# Designing a minibinder against a marine lysozyme

The target is a lysozyme from a marine sediment metagenome.

Target sequence: MASIELLNKMLKLDEGLRLKPYLDTADPPKLTIGIGRNLDDVGISEQEALMLLDSDIAKLLVNAHLQRILNGHDQVRQSVILNMAFNMGVKGLLKFRNMLSAFEAKDYVTAALEMLDSKWAEQVGDRAIRLAYMMKDGKIHDDYA

Starting binder: MSEEIKELYESMLESSKKHPEIFKEFVKDYFNDDDDDDDDDDDDLSPEEKFLDFIRSFNQAFPALLELYKRRQQ

Here is the predicted structure of the unmutated complex.
Amino acid sequence: MASIELLNKMLKLDEGLRLKPYLDTADPPKLTIGIGRNLDDVGISEQEALMLLDSDIAKLLVNAHLQRILNGHDQVRQSVILNMAFNMGVKGLLKFRNMLSAFEAKDYVTAALEMLDSKWAEQVGDRAIRLAYMMKDGKIHDDYA
Amino acid sequence: MSEEIKELYESMLESSKKHPEIFKEFVKDYFNDDDDDDDDDDDDLSPEEKFLDFIRSFNQAFPALLELYKRRQQ
């Protein structure tokens, strides 16, 4: 049986490591990422997708600006903020100045209204409605239960 | 004076002893300069206030980070 350690070293060298998508040398070229992972033909597994999600959530949890926003609030409302930050990025979330001001004051009714009064809400539709309900009432929306 | 702060600090120390890998990852990413550069001046926090923010942020994030860590072990 081949050595996994040796094979790992061989493939890292021969395939390279690319953290952004690229077209490989095939004919026709295939969209590829990482260490030779063919996205067009192979894609990613469910387990791999969940690992990426956990990594992305961890990145949000260690963000200093986001932690300051979350401090002092219940878990349901923290989840709303984290969901929005995941969707639009922390910098995008920070542009919701009126919503965040209301949130800091624990004026959750106003915060929910500011969420709905946005281009983001028009773009994501039902997602914004579910999150605004959770912001307003501090309860998990039935669709997420 | 700062009994609450002392409790938070001791809680952080206990958590970091049990899970040094979580603490290392948090410290590395919390102070990462790559994604925070919009102000000419800093955020107007004193070193003491920055230290308090760090302690509070760690204690707040730790239960969720621990859950994510446990998922990686499955």

Every structure and binding effect here is computed, so treat each as a plausible guess rather than a measurement.

## Side chains facing target residues 54–64

The first variant, A64L/L65Y/L68Q in binder helix 3, is predicted to bind far worse than the starting design. Originally, binder A64 rests on target L61, L65 on target A58, L61 and V62, and L68 on target D54, I57 and A58. Added bulk and polarity may suit this mostly nonpolar patch poorly, but the variant has no reliable pose to inspect.

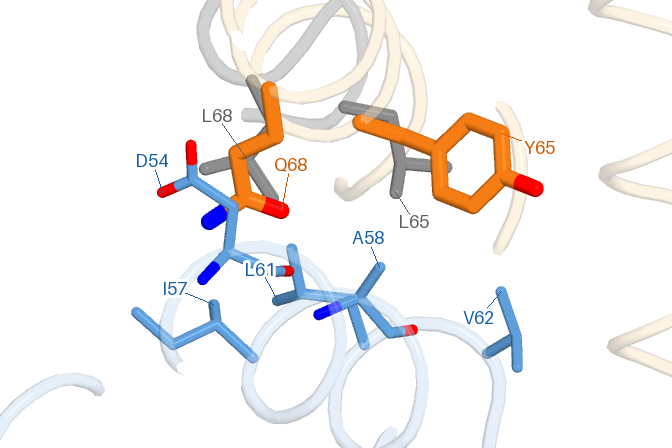
Binder L68Q and L65Y near target D54, I57, A58, L61 and V62, with old side chains gray, new ones orange and target residues blue. Only one of the repeated predictions is pictured each time, with dashes for its possible hydrogen bonds; the text follows the consensus of the predictions, so the two can differ.

Should Y30T be adopted, the target is expected to be held more weakly. Binder Y30, in helix 2, lies against target A64, and with threonine the binder cannot be placed with confidence. This lone replacement suggests that a short, branched side chain cannot stand in for the ring.

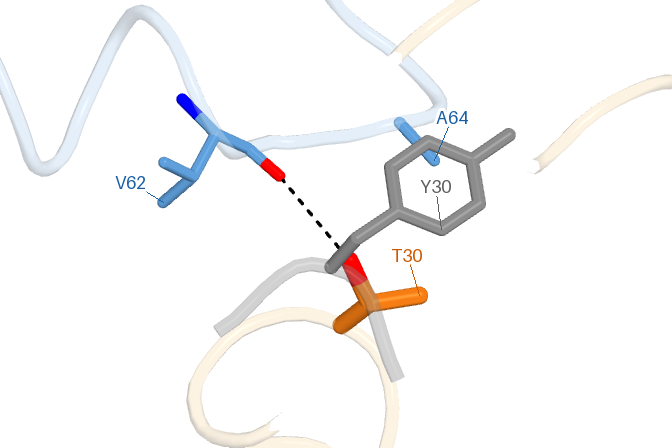
Binder Y30T beside target V62 and A64.

Applied to the starting binder, D29F/Q60T/A64F is predicted to be detrimental. Binder D29 originally touches target V62, while Q60 in helix 3 hydrogen-bonds to target Q67 and Q78 and leans on target L70 and N71. Threonine may be too short for that network, and phenylalanine at 64 may crowd target L61, but the new pose is uncertain.

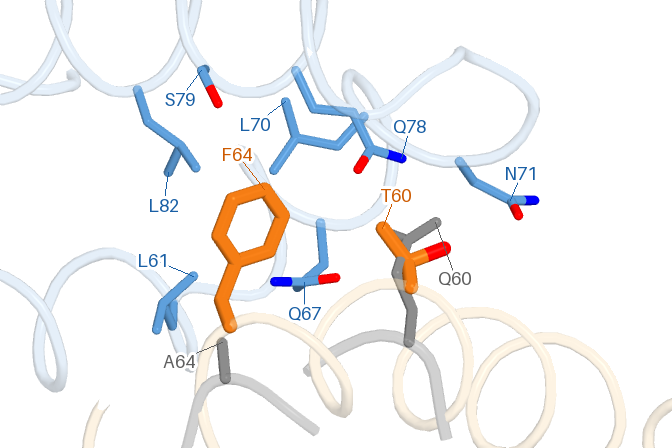
Binder Q60T and A64F with target residues including L61, Q67, L70, N71 and Q78.

Introducing D29F/D53Y/L68H compromises the predicted affinity. It removes the charge behind binder D53's salt bridge to target R68 and puts a polar ring where leucine met target I57 and A58. Either could hurt, and no dependable pose emerges.

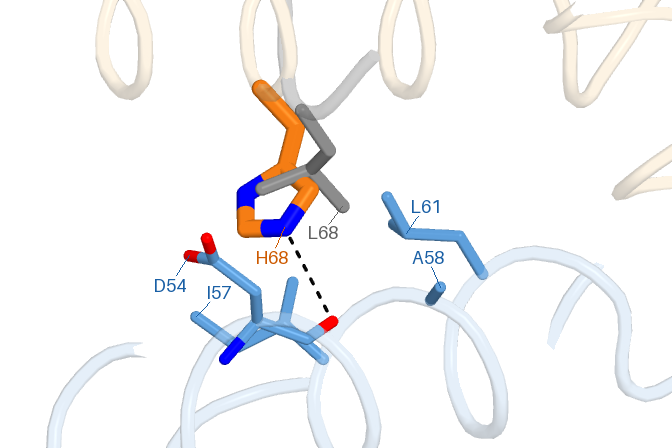
Binder L68H near target D54, I57, A58 and L61.

Swap in F26L/D37N/A64V and the binder ends up far weaker in the prediction. In the starting design, binder F26 covers target V62, binder A64 meets target L61, and loop residue D37 has no lasting partner. Losing the ring or enlarging the alanine might spoil the fit, though the variant's placement is unresolved.

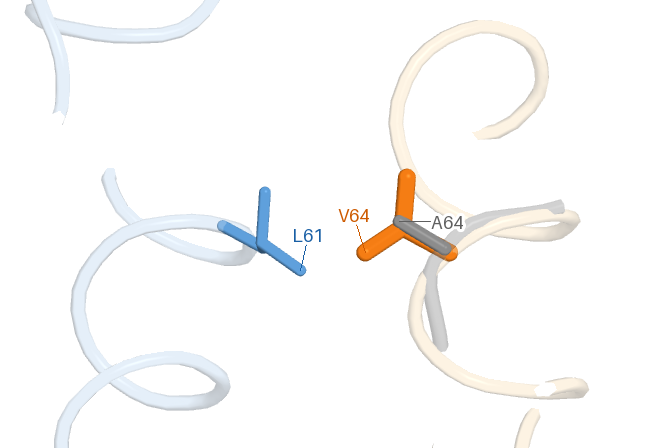
Binder A64V beside target L61, with the variant laid onto the earlier design's pose.

With D34L/L65F/L68I, predicted binding improves greatly, and this becomes the running best. Binder I68 keeps leucine's partners, F65 retains target A58 and V62 but loses L61, and L34 only grazes target A64. Elsewhere, binder Y30 gains contact with target V62 and binder D33 hydrogen-bonds to target N63, while Q60 loses its bond to target Q78. Helix 2 may be seated better, but no single replacement can take the credit.

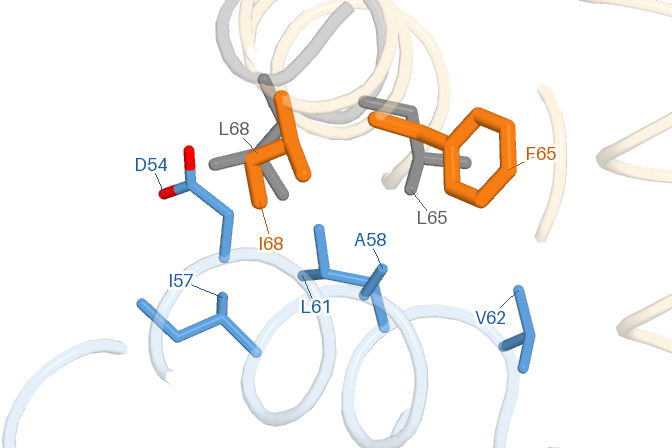
Binder L68I and L65F against target D54, I57, A58, L61 and V62.

## Helix 2, the acidic loop and their neighbors

Should D29I/D33T/D43F be adopted, the modelled hold on the target becomes much weaker. Binder I29 reaches target K59 as well as V62, but T33 merely touches target N63 where aspartate made a hydrogen bond. In the loop, F43 gives up a salt bridge to target R68, and binder Q60 also leaves target L70. The added nonpolar contact apparently cannot repay these losses.

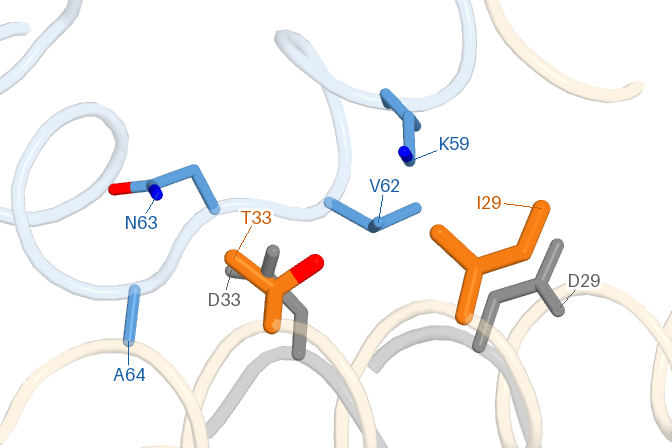
Binder D33T and D29I near target K59, V62, N63 and A64.

Applied to the running best, Y30K/D53F/F65M is predicted to be highly detrimental. It removes the rings lying on target A58, V62 and A64, along with the acid paired with target R68. No trustworthy pose remains, but the result agrees with the earlier setbacks involving binder positions 30 and 53.

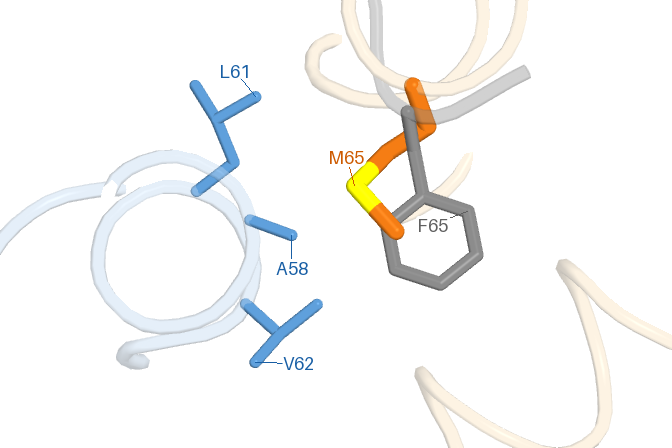
Binder F65M beside target A58, L61 and V62.

Introducing D29G/D42I/F65L improves the predicted affinity, and all three replacements carry forward. The restored binder L65 regains target L61, and I42 brings a previously unengaged loop position against target R68. G29 now only skims target V62, while binder Y30 trades its packing on that valine for a backbone-to-backbone hydrogen bond. Removing the side chain at 29 plausibly lets the main chains approach, though its effect is not isolated.

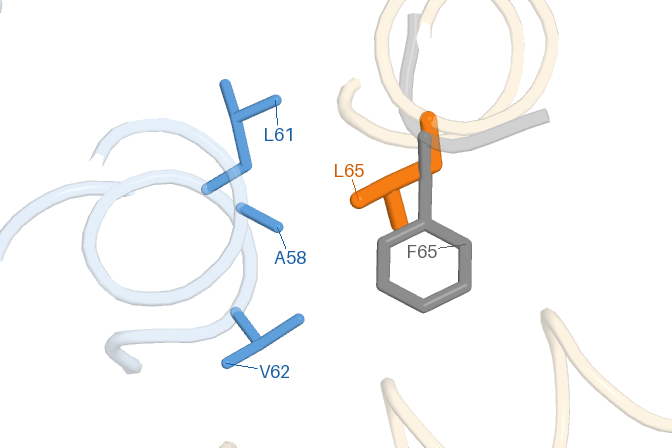
Binder F65L against target A58, L61 and V62.

Swap in E25L and the binder is expected to bind about like the running best, so E25 stays. Either side chain at this helix 2 position only brushes target A58 and V62, probably leaving leucine little surface to bury. A new contact between binder R56 and target N71 brings no evident benefit.

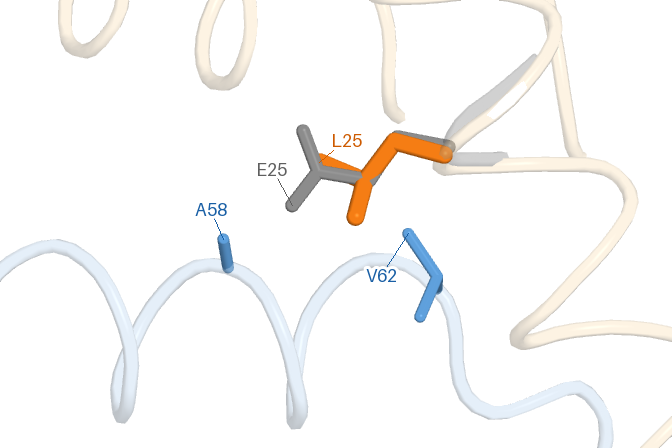
Binder E25L near target A58 and V62.

With E25F/F26W/Y30L, predicted binding deteriorates sharply. The binder shifts: F25 finds no steady partner, W26 meets target A58 instead of V62, and L30 lies on target A58, K59 and V62 without the backbone bond. The loop gains polar links to target N63 and K91, but binder Q60 loses its hydrogen bonds to target Q67. Repacking one helix can thus disturb another.

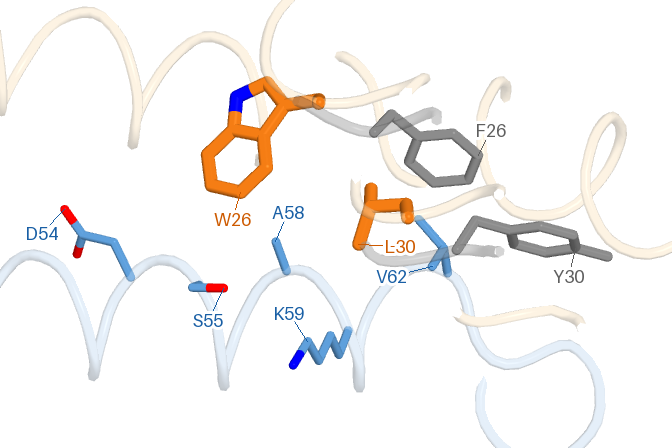
Binder Y30L and F26W near target D54, S55, A58, K59 and V62, with the old binder laid onto the new pose.

## Around target L61 and Q67

Should D33G/Q60N/R72L be adopted, the target is predicted to be held far more weakly. The shorter binder N60 hydrogen-bonds to target Q67 and Q78, but misses the Q67 backbone and the packing on target L70 and N71. G33 drops the bond to target N63, and binder A64 leaves target L61. New contacts, including binder L72 on target M51 and D54, do not appear to compensate.

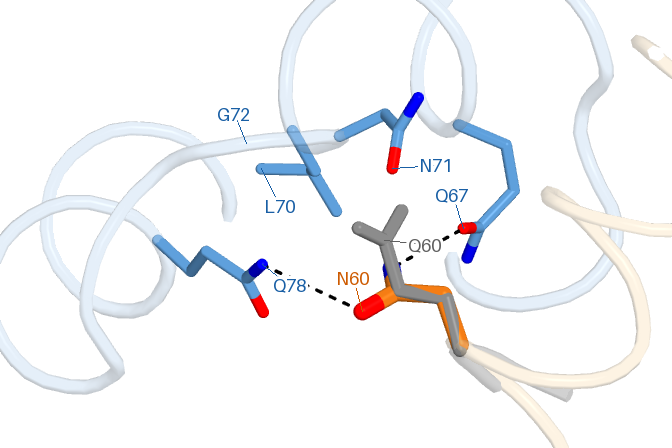
Binder Q60N among target Q67, L70, N71, G72 and Q78.

Applied to this binder, D36N/S57T/L65F is computed to be very damaging. Binder N36 still skirts target K91 and T57 still meets target Q67, but both F65 and binder A64 lose target L61. Binder Y30's backbone bond and Q60's contact with target L70 also disappear. Since F65 was part of an earlier large gain, either its fit depends on its surroundings or the accompanying replacements do the harm.

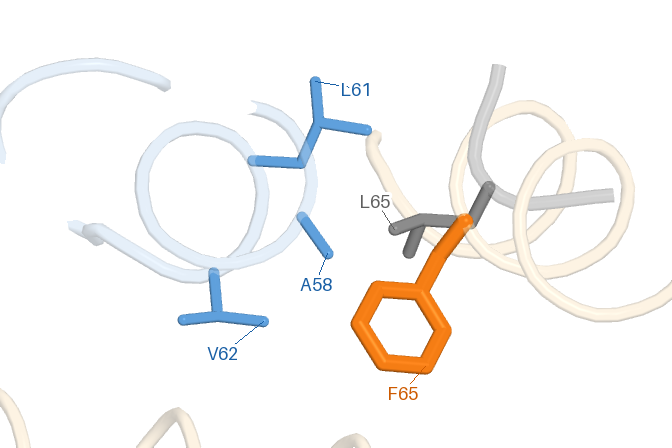
Binder L65F beside target A58, L61 and V62.

Introducing L34M/D38L/L65R severely compromises the predicted affinity. Binder L34 has no steady partner in the running best and D38 hardly reaches target K91, whereas L65 sits on target A58, L61 and V62. A charge on that nonpolar patch is the likeliest culprit, although there is no reliable pose to confirm it.

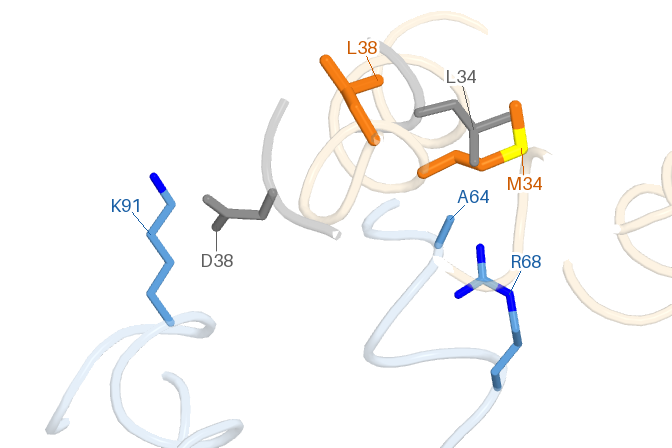
Binder D38L and L34M near target A64, R68 and K91, with the variant laid onto the earlier design's pose.

Swap in G29D/D33E/Q60R and the prediction is a much weaker binder. The variant restores a side chain beside target V62, lengthens the acid that bonds to target N63, and puts a long cation where glutamine fits against target Q67, L70 and N71. Any of these could upset the hydrogen-bond geometry, and the new arrangement is too uncertain to say which.

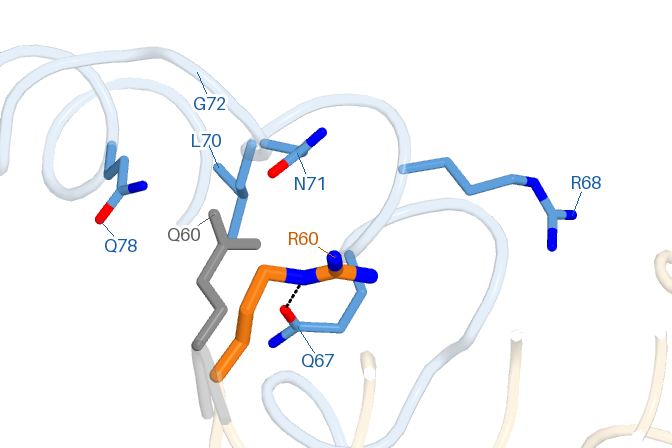
Binder Q60R among target Q67, R68, L70, N71, G72 and Q78.

## The loop and the end of helix 2

With S15E/L34D/I42D, predicted binding persists essentially unchanged, and the running best is kept. Binder positions 15, in helix 1, and 34 have no steady target contact before or after. D42 replaces isoleucine's packing on target R68 with a salt bridge, plausibly an even trade because arginine offers both a hydrocarbon stem and a charged tip. This suggests that L34 and I42 are not essential to the earlier gains.

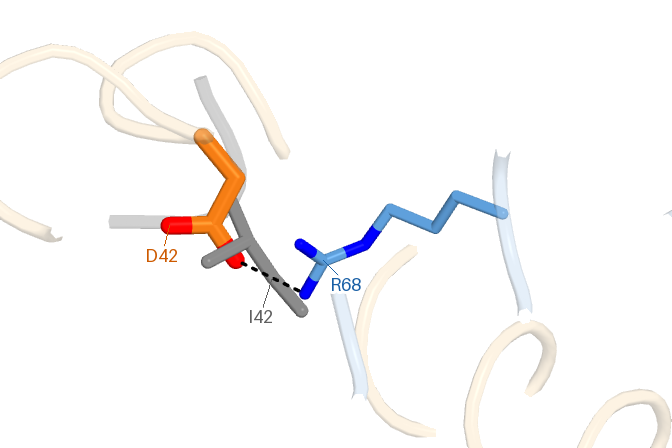
Binder I42D beside target R68.

Should D36Y be adopted, the target is expected to be held about equally tightly. Binder D36 only grazes target K91, whereas tyrosine settles against target H65. This new contact shows no clear payoff, and the replacement is not kept.

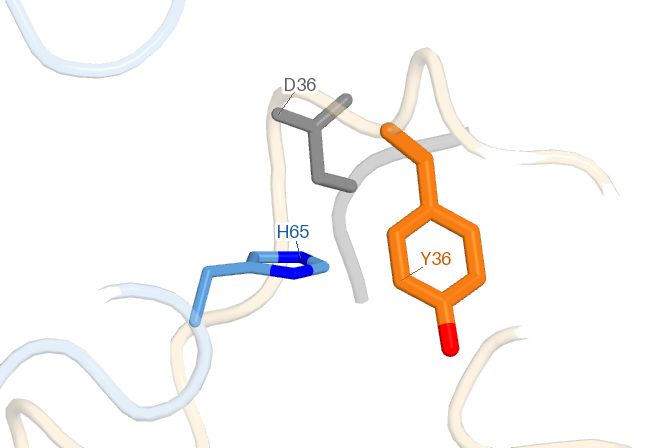
Binder D36Y beside target H65, with the old binder laid onto the new pose.

Applied alone, D33S is predicted to be beneficial, and it is kept. Aspartate hydrogen-bonds to target N63. Serine instead nestles against that residue, bonds to the backbone of target A64, and uses its own backbone to bond to target H65. Binder L34 also comes to rest on target A64. A small hydroxyl side chain seems to allow a close polar fit that glycine cannot supply and that threonine or glutamate may be too bulky for, though those three appear only alongside other replacements.

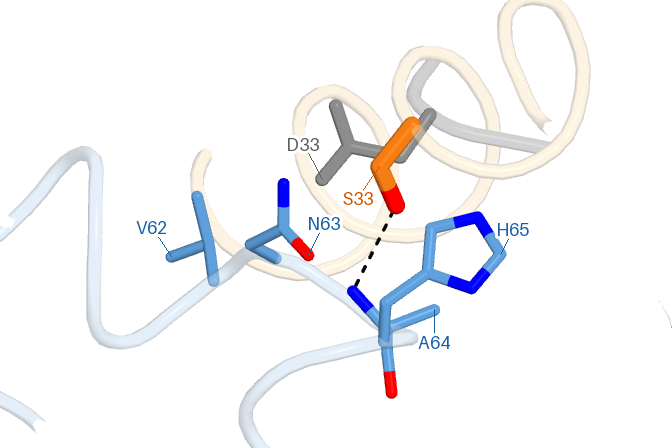
Binder D33S with target V62, N63, A64 and H65.

## The whole interface

The best design overall carries D29G/D33S/D34L/D42I/L68I. It is predicted to bind far better than the start, with a confidently modelled interface.

Final binder: MSEEIKELYESMLESSKKHPEIFKEFVKGYFNSLDDDDDDDIDDLSPEEKFLDFIRSFNQAFPALLEIYKRRQQ

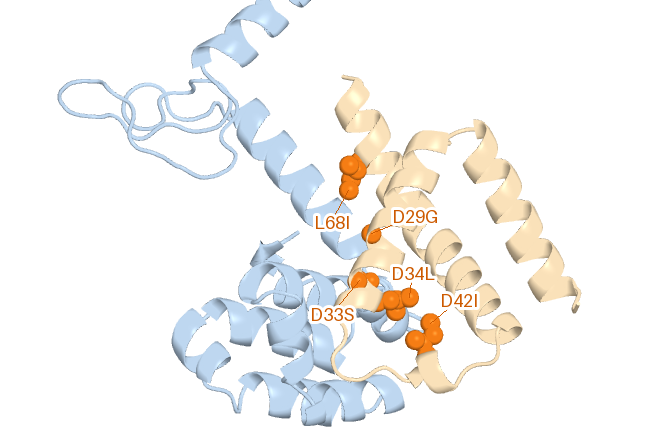
The final complex, with the target pale blue, the binder pale orange and side chains that differ from the start as orange spheres.

On binder helix 3, the predictions favor compact nonpolar side chains against target I57, A58, L61 and V62: alanine at 64, leucine at 65 and isoleucine at 68. Phenylalanine at 65 has mixed results. Polar contacts flank this patch, with binder Q60 bonding to target Q67, and binder D53 and R71 forming salt bridges to target R68 and D54, respectively.

On helix 2, they favor aromatic F26 and Y30 against target V62 and A64, with small residues nearby: glycine at 29 and serine at 33. This arrangement makes hydrogen bonds to the target's backbone. Binder positions 25, 34, 36 and 42 look more tolerant, and extra hydrophobicity there shows no clear advantage.

The predictions argue against enlarging binder A64, putting polar or charged groups at 65 or 68, and replacing F26, Y30, D53 or Q60. Most of that evidence comes from combined replacements, so the best-supported preferences are the two shown by single changes: tyrosine over threonine at 30, and serine over aspartate at 33.